Target, acyl-CoA binding domain containing 7 from Nothobranchius furzeri: LTETQFLMINLIIIIRIKNNKLCIFWKPTNEELLTLYGLYKQVLVGDVNTERPTVDPTGKAKWDAWQSRKGMSKDDAMATYITEANGIISKYGM

Starting antibody Fv: VH: EVQLLESGGGLVQPGGSLRLSCAASGFTFSAYFMAWVRQAPGKGLEWVSLLDDDGILSYYADSVKGRFTISRDNSKNTLFLQMNRLRVEDTAVYFCVRPNFLKLNAIDLWGRGTLVTVSS VL: DIQMTQSPSTLSASVGDRVTMTCRASQTVNYFLAWYQQKPGKAPKLLIYQADNLESGIPSRFSGSGSGTEFTLTISSLQPDDVATYYCQQSFGAPTFGLGTKVEIK

Predicted structure:
């Protein structure tokens, strides 16, 4: 696993790397963003290791997205992230 | 109350160093990317640096790359900016800011800012 | 880097006027565009995110539109409280701001 793959997972970097074909008219949904976020955290950190936020709705949603990936290996989470990102490119940028 | 409070600004000579701190409260700090934005007197806004929620992936404007280091301590809800080899053109109000990933990293929370003056 | 060009640099209008300002990106930024209001001596405040979503607590006279490379912020009926400088900012690539549009009352 390389720094380039981590950069690809960051929202900014994904968009840059894939910009030629990515999402000519992509307006991301919260579901799409949270899917990418959860996988990003699973790659970077692994299984959820913090308590669920109690008062922050954005923090709760992000934690839940991360928690839903518990048990995925780093390699599986990365492959899934790339598949999801490419699916978005296919859906909006063809 | 949701807020960001910067400290550590001041007057420094060219070539000097300063370390800015930003105390966060009222939200789950470790769940957010954090950033610094600066504004020179009478000028517009400039992104300085961005840091992911774990403090692993960082990002710098070309004008500060190699001189500034962004970091965070999630156990203390604090963001930092280490500024080295300061130049007169680094003179600005520095804002601690919270991008919101679900708003495509639009900044929905700004600190009050801390002034850094680099002058002989 | 993606350059953001705002126009006009200064806009003078009367209370009650509909005012419109624009922001152009040097390459597509899709919907990754935010608008901020800044009054002298204050931190900026988020008005619009994702090009056209109104931030909570912002008066409904503010609206945003556009995608890709051309974006517009509109104030449907200018109020004295709206005297400020307005910045657009893209987050599609390395974040950059426009130079601002200063809004004044005639």
């Amino acid at each position: 696993l390389t720094e380039t793959q981590f950069l690809m997972i960051n929202l900014i970097i994904i968009i840059r790397i894939k910009n030629n074909k990515l999402c000519i008219f992509w307006k991301p949904t919260n579901e799409e963003l949270l899917t990418l976020y959860g996988l990003y955290k699973q790659v970077l950190v692994g299984d959820v290791n913090t308590e669920r936020p109690t008062v922050d709705p954005t923090g709760k949603a992000k934690w839940d997205a991360w928690q839903s990936r518990k048990g995925m290996s780093k390699d599986d989470a990365m492959a899934t992230y790339i598949t999801e990102a490419n699916g978005i490119i296919s859906k909006y940028g063809m | 109350e949701v807020q960001l409070l910067e400290s550590g600004g001041g007057l420094v000579q060219p070539g000097g160093s300063l370390r800015l701190s930003c105390a966060a409260s009222g939200f789950t700090f470790s769940a957010y990317f954090m950033a610094w934005v600066r504004q020179a007197p009478g000028k517009g806004l400039e992104w300085v640096s961005l840091l992911d929620d774990d403090g692993i992936l960082s990002y710098y404007a070309d004008s500060v790359k190699g001189r500034f280091t962004i970091s965070r301590d999630n156990s203390k809800n604090t963001l930092f900016l280490q500024m080295n080899r300061l130049r007169v053109e680094d003179t600005a109000v520095y804002f601690c800011v919270r991008p919101n990933f679900l708003k495509l990293n639009a900044i929905d929370l700004w600190g009050r800012g801390t002034l850094v003056t680099v002058s002989s | 880097d993606i350059q953001m060009t705002q126009s006009p640099s200064t806009l003078s209008a009367s209370v009650g006027d509909r005012v419109t300002m624009t922001c152009r990106a040097s390459q597509t930024v899709n919907y990754f565009l935010a608008w901020y209001q800044q009054k002298p001596g204050k931190a900026p405040k988020l008005l619009i995110y994702q090009a056209d979503n109104l931030e909570s607590g912002i008066p409904s006279r503010f609206s945003g539109s556009g995608s890709g490379t051309e974006f517009t912020l509109t104030i449907s009926s200018l109020q004295p409280d709206d005297v400020a400088t307005y910045y657009c900012q893209q987050s599609f690539g390395a974040p950059t701001f426009g130079l601002g549009t200063k809004v004044e009352i005639k």

The site combines a helical face of the target, including Leu33, Leu34, Tyr37, Tyr40, Lys41, Leu44 and Lys62, with loop residues including Ile13, Ile14, Cys23 to Lys27, Pro53 and Asp56. All structures and binding effects here are computed predictions rather than measurements. Antibody residues are marked HC (heavy chain) or LC (light chain) and numbered sequentially along each chain; unmarked residues belong to the target. Each design is compared with the parent sequence, the best one so far.

HC Asp54Trp, placed in the starting sequence, seems unfavorable to predicted binding. The CDR-H2 aspartate forms a salt bridge with Lys41, whereas tryptophan rests against Val45 and the pose shifts. A hydrophobic contact apparently does not repay the loss of the charge pair. The parent sequence stays.

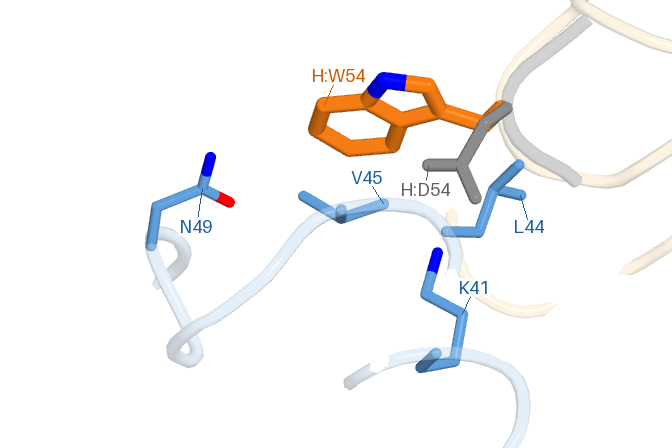
HC Asp54Trp is shown near Lys41, Leu44 and Val45, with the old side chain gray, the new one orange and target residues blue. These views use one predicted model apiece and draw its polar contacts as dashes; some don't hold up in repeat predictions, and the text doesn't count them.

Our model estimates that HC Pro99Ala boosts binding. Neither residue holds a steady target contact from this CDR-H3 position, but HC Asp54 now touches Val45 and LC Gln50 hydrogen-bonds to the Pro28 backbone. The benefit may be indirect, from freeing the loop of proline's backbone constraint. This design becomes the parent sequence.

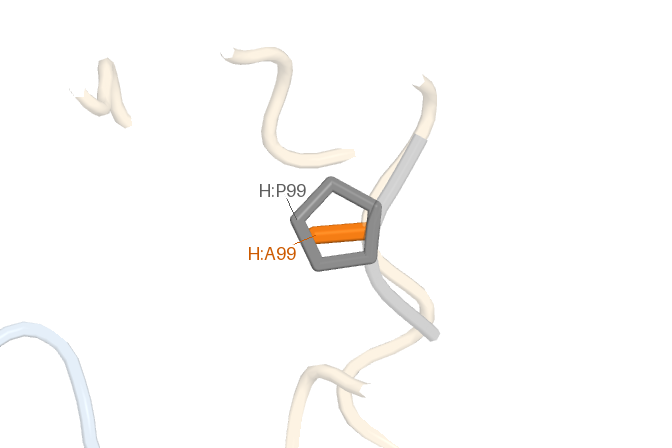
HC Pro99Ala is shown with no target residue close enough to draw.

What LC Tyr31Asn with LC Phe32Leu does to predicted binding is reduce it. In CDR-L1, the tyrosine lies against Phe25, Trp26 and Lys27, and the phenylalanine against Ile12, Ile14, Trp26 and Pro28. Asparagine offers a hydrogen bond to the Trp26 backbone, leucine keeps only Ile12, and the pose moves. This greasy loop surface probably prefers broad rings, so far as a paired change can tell. Neither replacement is kept.

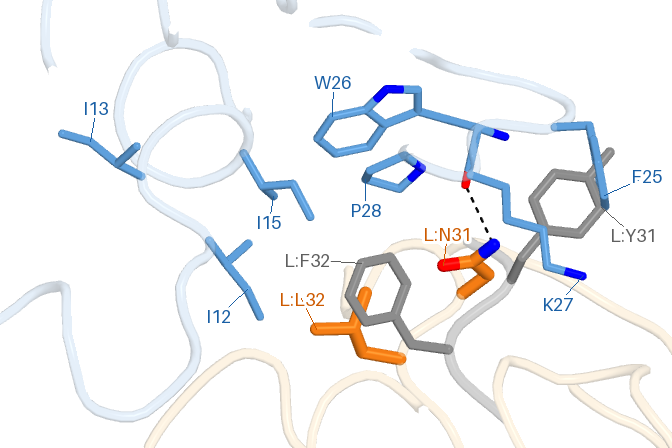
LC Tyr31Asn and LC Phe32Leu are shown near Ile12, Phe25, Trp26, Lys27 and Pro28.

For HC Leu50Gly with HC Asn105Met, the predicted affinity flag points down. Glycine gives up the leucine's packing on Leu11, and methionine loses the asparagine's faint contact with Leu11 and Ile12. Stripping a hydrophobic side chain from CDR-H2 is a plausible cost, though the two effects are not separated. The parent sequence is unchanged.

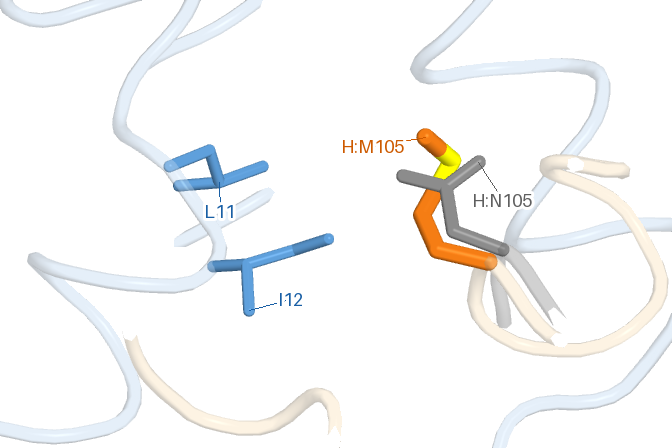
HC Asn105Met is shown near Leu11 and Ile12.

The comment on HC Asn100Glu with LC Asn30Ser is that the pair seems to help modelled binding. The CDR-H3 asparagine only grazes Thr58, while glutamate forms a salt bridge with Lys62, which HC Leu102 now also touches. The LC serine keeps hydrogen bonds to the Ile24 and Trp26 backbone but gives up the one to Cys23 and some packing. The new charge pair is the likelier source of the gain, though it is not tested alone. Both replacements enter the parent sequence.

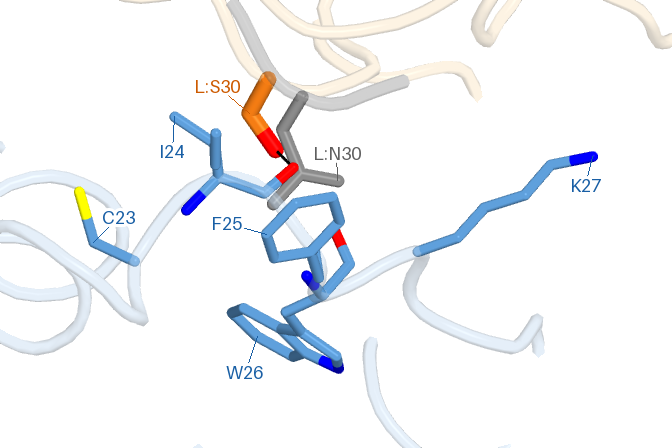
LC Asn30Ser is shown beside the loop from Cys23 to Lys27.

LC Thr28Lys seems inconsequential for predicted binding. Lysine leans on Ile24 as threonine does, and its charge finds no partner at this CDR-L1 position. The parent sequence keeps threonine.

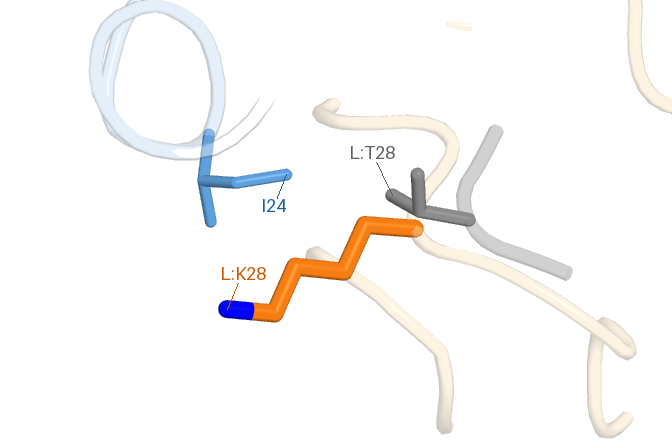
LC Thr28Lys is shown next to Ile24.

The model estimates that HC Ile56Ala with LC Ser30Phe diminishes binding. Alanine cannot reach Leu44 as isoleucine does. Phenylalanine trades the serine's hydrogen bonds to the target backbone for packing on Ile17 and Cys23. The pose shifts, and CDR-H3 loses contact with Leu11 and Pro28. Either the lost packing or the added bulk could be responsible, and both replacements are dropped.

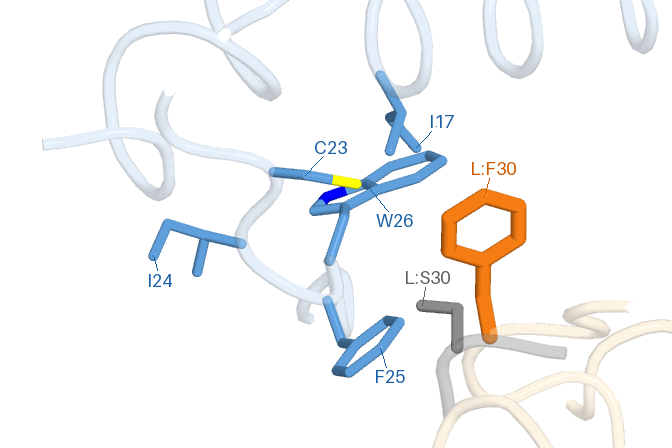
LC Ser30Phe is shown near Ile17, Cys23, Ile24 and Trp26.

Relative to the parent sequence, HC Asp54Lys with HC Leu57Tyr lowers predicted binding. The lysine touches Leu44 but puts a positive charge where aspartate pairs with Lys41. Tyrosine keeps the leucine's Leu44 contact and adds Gln5 and Ile9. As with tryptophan at HC 54, extra packing seems unable to make up for the missing salt bridge. The pair is set aside.

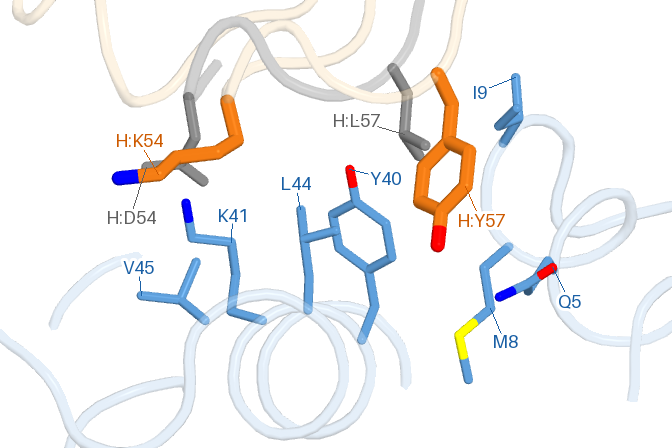
HC Asp54Lys and HC Leu57Tyr are shown near Gln5, Ile9, Lys41 and Leu44.

HC Phe33Val with HC Leu104Phe is flagged for lower predicted affinity. Valine in CDR-H1 loses the ring's contact with Tyr40, while the new CDR-H3 phenylalanine keeps Leu33 but not Pro28. The pose changes, and packing on Asp56, Lys41 and Lys62 is lost elsewhere. Ring-to-ring contact at Tyr40 may help seat the antibody, although either replacement could disturb the fit. Neither is carried forward.

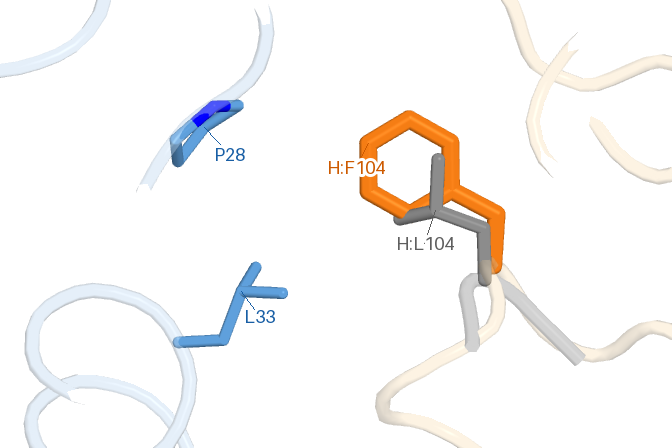
HC Leu104Phe is shown near Pro28 and Leu33.

On HC Tyr32Val with LC Phe32Leu, the note is that they seem to hurt modelled binding. The tyrosine both hydrogen-bonds to Asp56 and packs against it, whereas valine has no hydroxyl and only brushes Lys62. The LC leucine touches Ile14 instead of Ile15, and the pose shifts. Both designs containing this leucine fare worse, but each also removes a tyrosine, so its share is uncertain. The parent sequence stands.

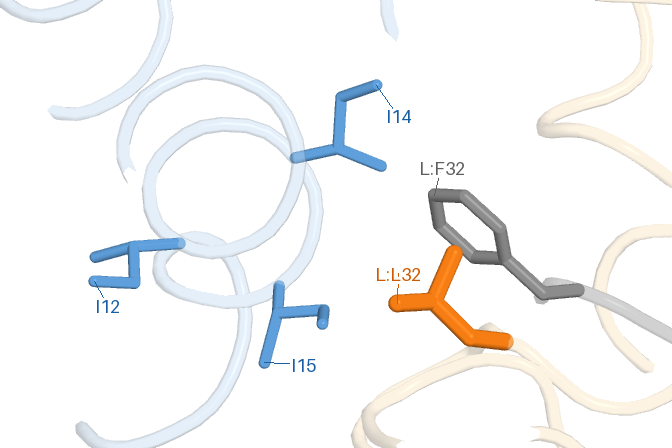
LC Phe32Leu is shown near Ile12, Ile14 and Ile15.

It seems that HC Phe101Leu with LC Phe92His leaves predicted binding about the same. Leucine retains Tyr37 but loses Leu11 and Leu33, and the CDR-L3 histidine touches Cys23 in place of Arg16. The contacts do not explain why this thinner packing is tolerated. Both phenylalanines stay.

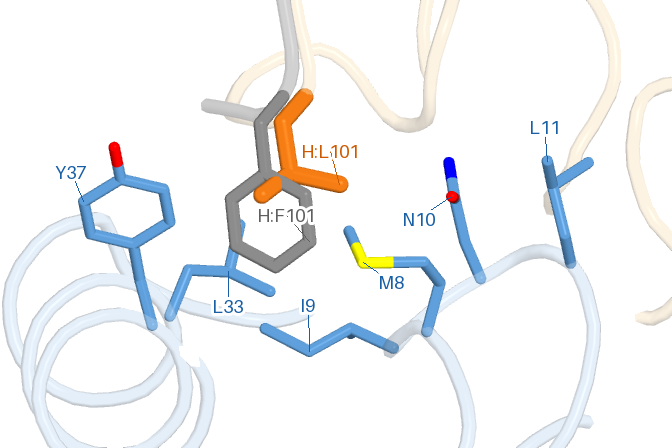
HC Phe101Leu is shown near Leu11, Leu33 and Tyr37.

By our model's estimate, HC Phe27Trp with LC Thr28Glu does not appreciably change binding. Either HC ring merely skims Asp56, and glutamate touches Leu22 rather than Ile24. With both charges now tolerated at LC 28, that position looks peripheral. The parent sequence is retained.

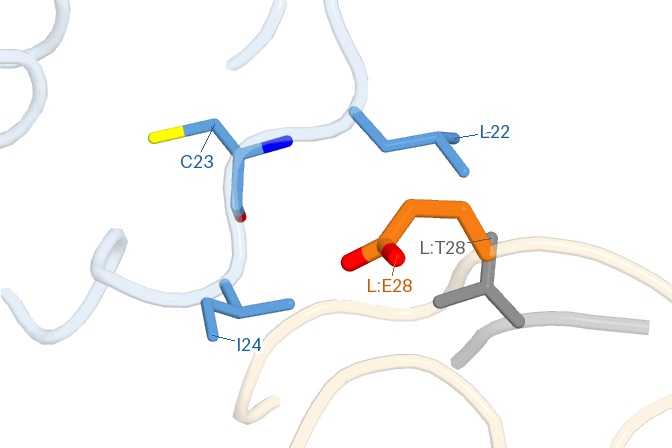
LC Thr28Glu is shown near Leu22, Cys23 and Ile24.

The predicted effect of HC Ile56Leu with HC Leu102Phe is to reduce binding. The new leucine still meets Leu44, and phenylalanine adds Asn30 and Thr58 to the existing contacts with Leu33, Leu34 and Lys62. However, HC Phe101 loses Leu11 and LC Tyr31 loses Phe25. The larger ring may unsettle nearby packing, or HC 56 may need isoleucine's shape. Neither replacement is adopted.

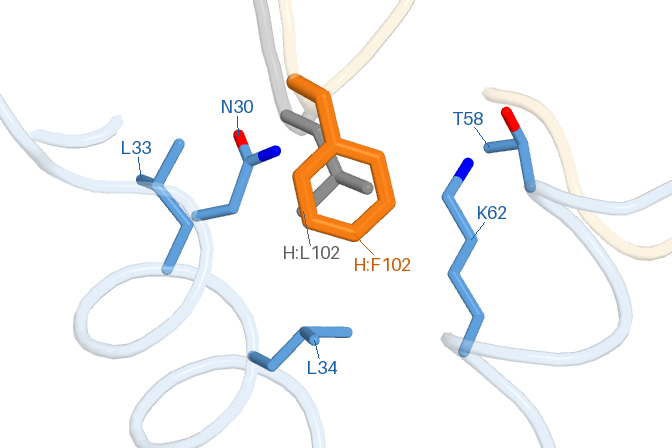
HC Leu102Phe is shown among Asn30, Leu33, Leu34, Thr58 and Lys62.

The predicted affinity flag for HC Asp52Asn with HC Asn105Met points up. Asparagine preserves the hydrogen bond to Tyr40, and neither residue at HC 105 has a steady contact. HC Phe101 gains Leu36, while several contacts lapse, including the LC Ser30 hydrogen bond to Trp26. A neutral amide may sit more comfortably beside HC Asp53 and HC Asp54, but the contacts do not settle the cause. Methionine has now appeared in both a worse and a better design. This pair joins the parent sequence.

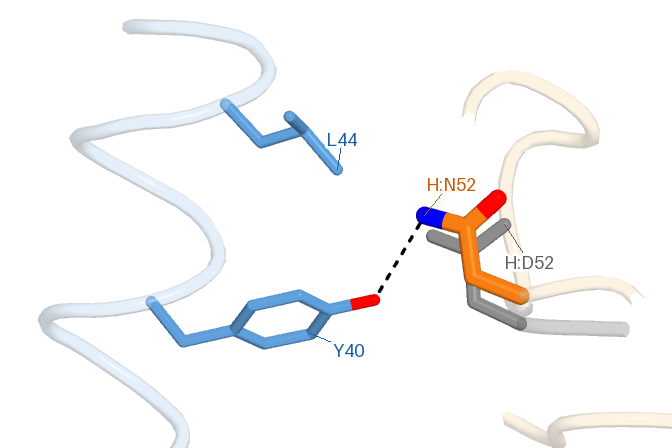
HC Asp52Asn is shown near Tyr40 and Leu44.

The remark attached to HC Glu100Asn with LC Ser30His is that they seem to hurt predicted binding severely. Reverting to asparagine exchanges the Lys62 salt bridge for a glancing contact with Thr58. Histidine presses on Cys23, where serine by now has no steady contact. The pose shifts and HC Phe101 loses Leu36. This fits a valuable charge pair at HC 100, a dislike of rings at LC 30, or both. The parent sequence is kept.

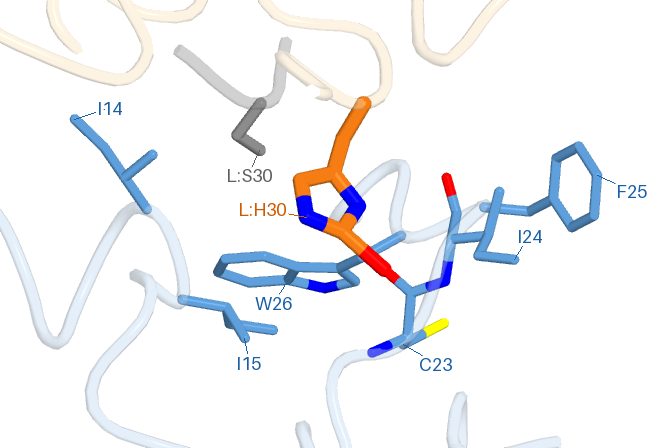
LC Ser30His is shown near Ile14, Ile15 and the loop from Cys23 to Trp26.

HC Thr28Tyr, placed in the parent sequence, appears to matter little for predicted binding. The CDR-H1 tyrosine keeps the packing on Pro53 and Asp56 and the backbone hydrogen bond to Asp56. It swaps threonine's other Asp56 hydrogen bond for one to Thr50 and adds contact with Gly59, apparently an even trade. Threonine stays.

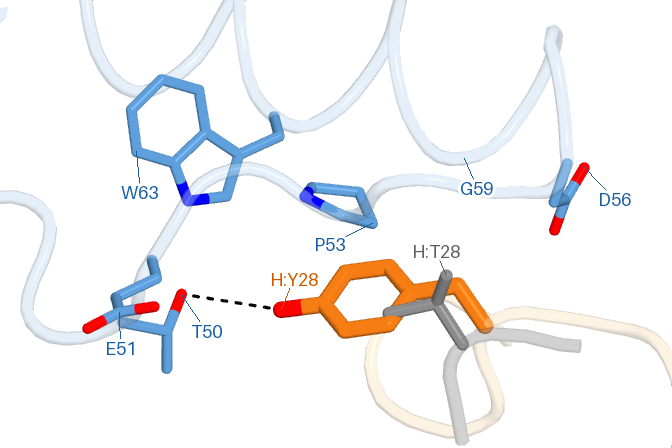
HC Thr28Tyr is shown near Thr50, Pro53, Asp56 and Gly59.

The best design carries HC Asp52Asn, HC Pro99Ala, HC Asn100Glu, HC Asn105Met and LC Asn30Ser. It is predicted to bind far better than the start, with a confidently modelled interface.

Final sequence: VH: EVQLLESGGGLVQPGGSLRLSCAASGFTFSAYFMAWVRQAPGKGLEWVSLLNDDGILSYYADSVKGRFTISRDNSKNTLFLQMNRLRVEDTAVYFCVRAEFLKLMAIDLWGRGTLVTVSS VL: DIQMTQSPSTLSASVGDRVTMTCRASQTVSYFLAWYQQKPGKAPKLLIYQADNLESGIPSRFSGSGSGTEFTLTISSLQPDDVATYYCQQSFGAPTFGLGTKVEIK

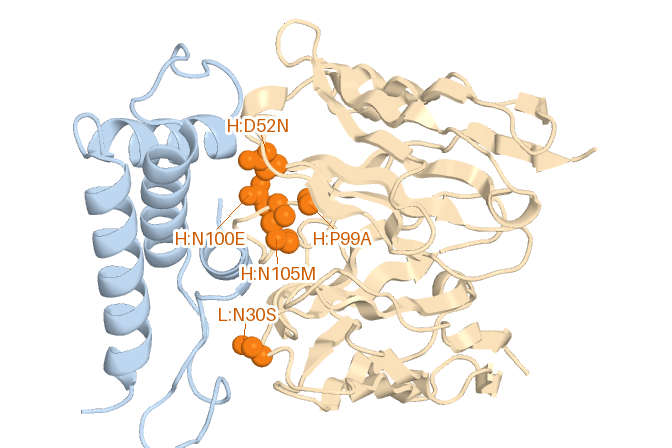
The final complex is shown with the target pale blue, the antibody pale orange and side chains that differ from the start as orange spheres.

For this target, the predictions favor acidic side chains facing its lysines: HC Asp53 and HC Asp54 at Lys41, HC Glu100 at Lys62, and LC Asp52 at Lys27. Around Tyr40 they favor a ring at HC 33 and a neutral hydrogen-bonding residue at HC 52, while HC Tyr32 supplies a hydroxyl for Asp56. Hydrophobic residues at HC 101, 102 and 104 cover the patch of Leu33, Leu34, Leu36 and Tyr37, and HC Ile56 and HC Leu57 cover Leu44. The target's loops appear to suit aromatics at LC 31 and 32 beside a small polar residue at LC 30. Alanine is preferred to proline at HC 99, while HC 28 and LC 28 tolerate the changes tried.

The predictions argue against giving up the salt bridges, shrinking the aromatics at HC 32, HC 33, LC 31 and LC 32, placing a ring at LC 30, or adding bulk merely to touch more of the target. Most of these preferences come from paired replacements, so they are less certain than those from single ones.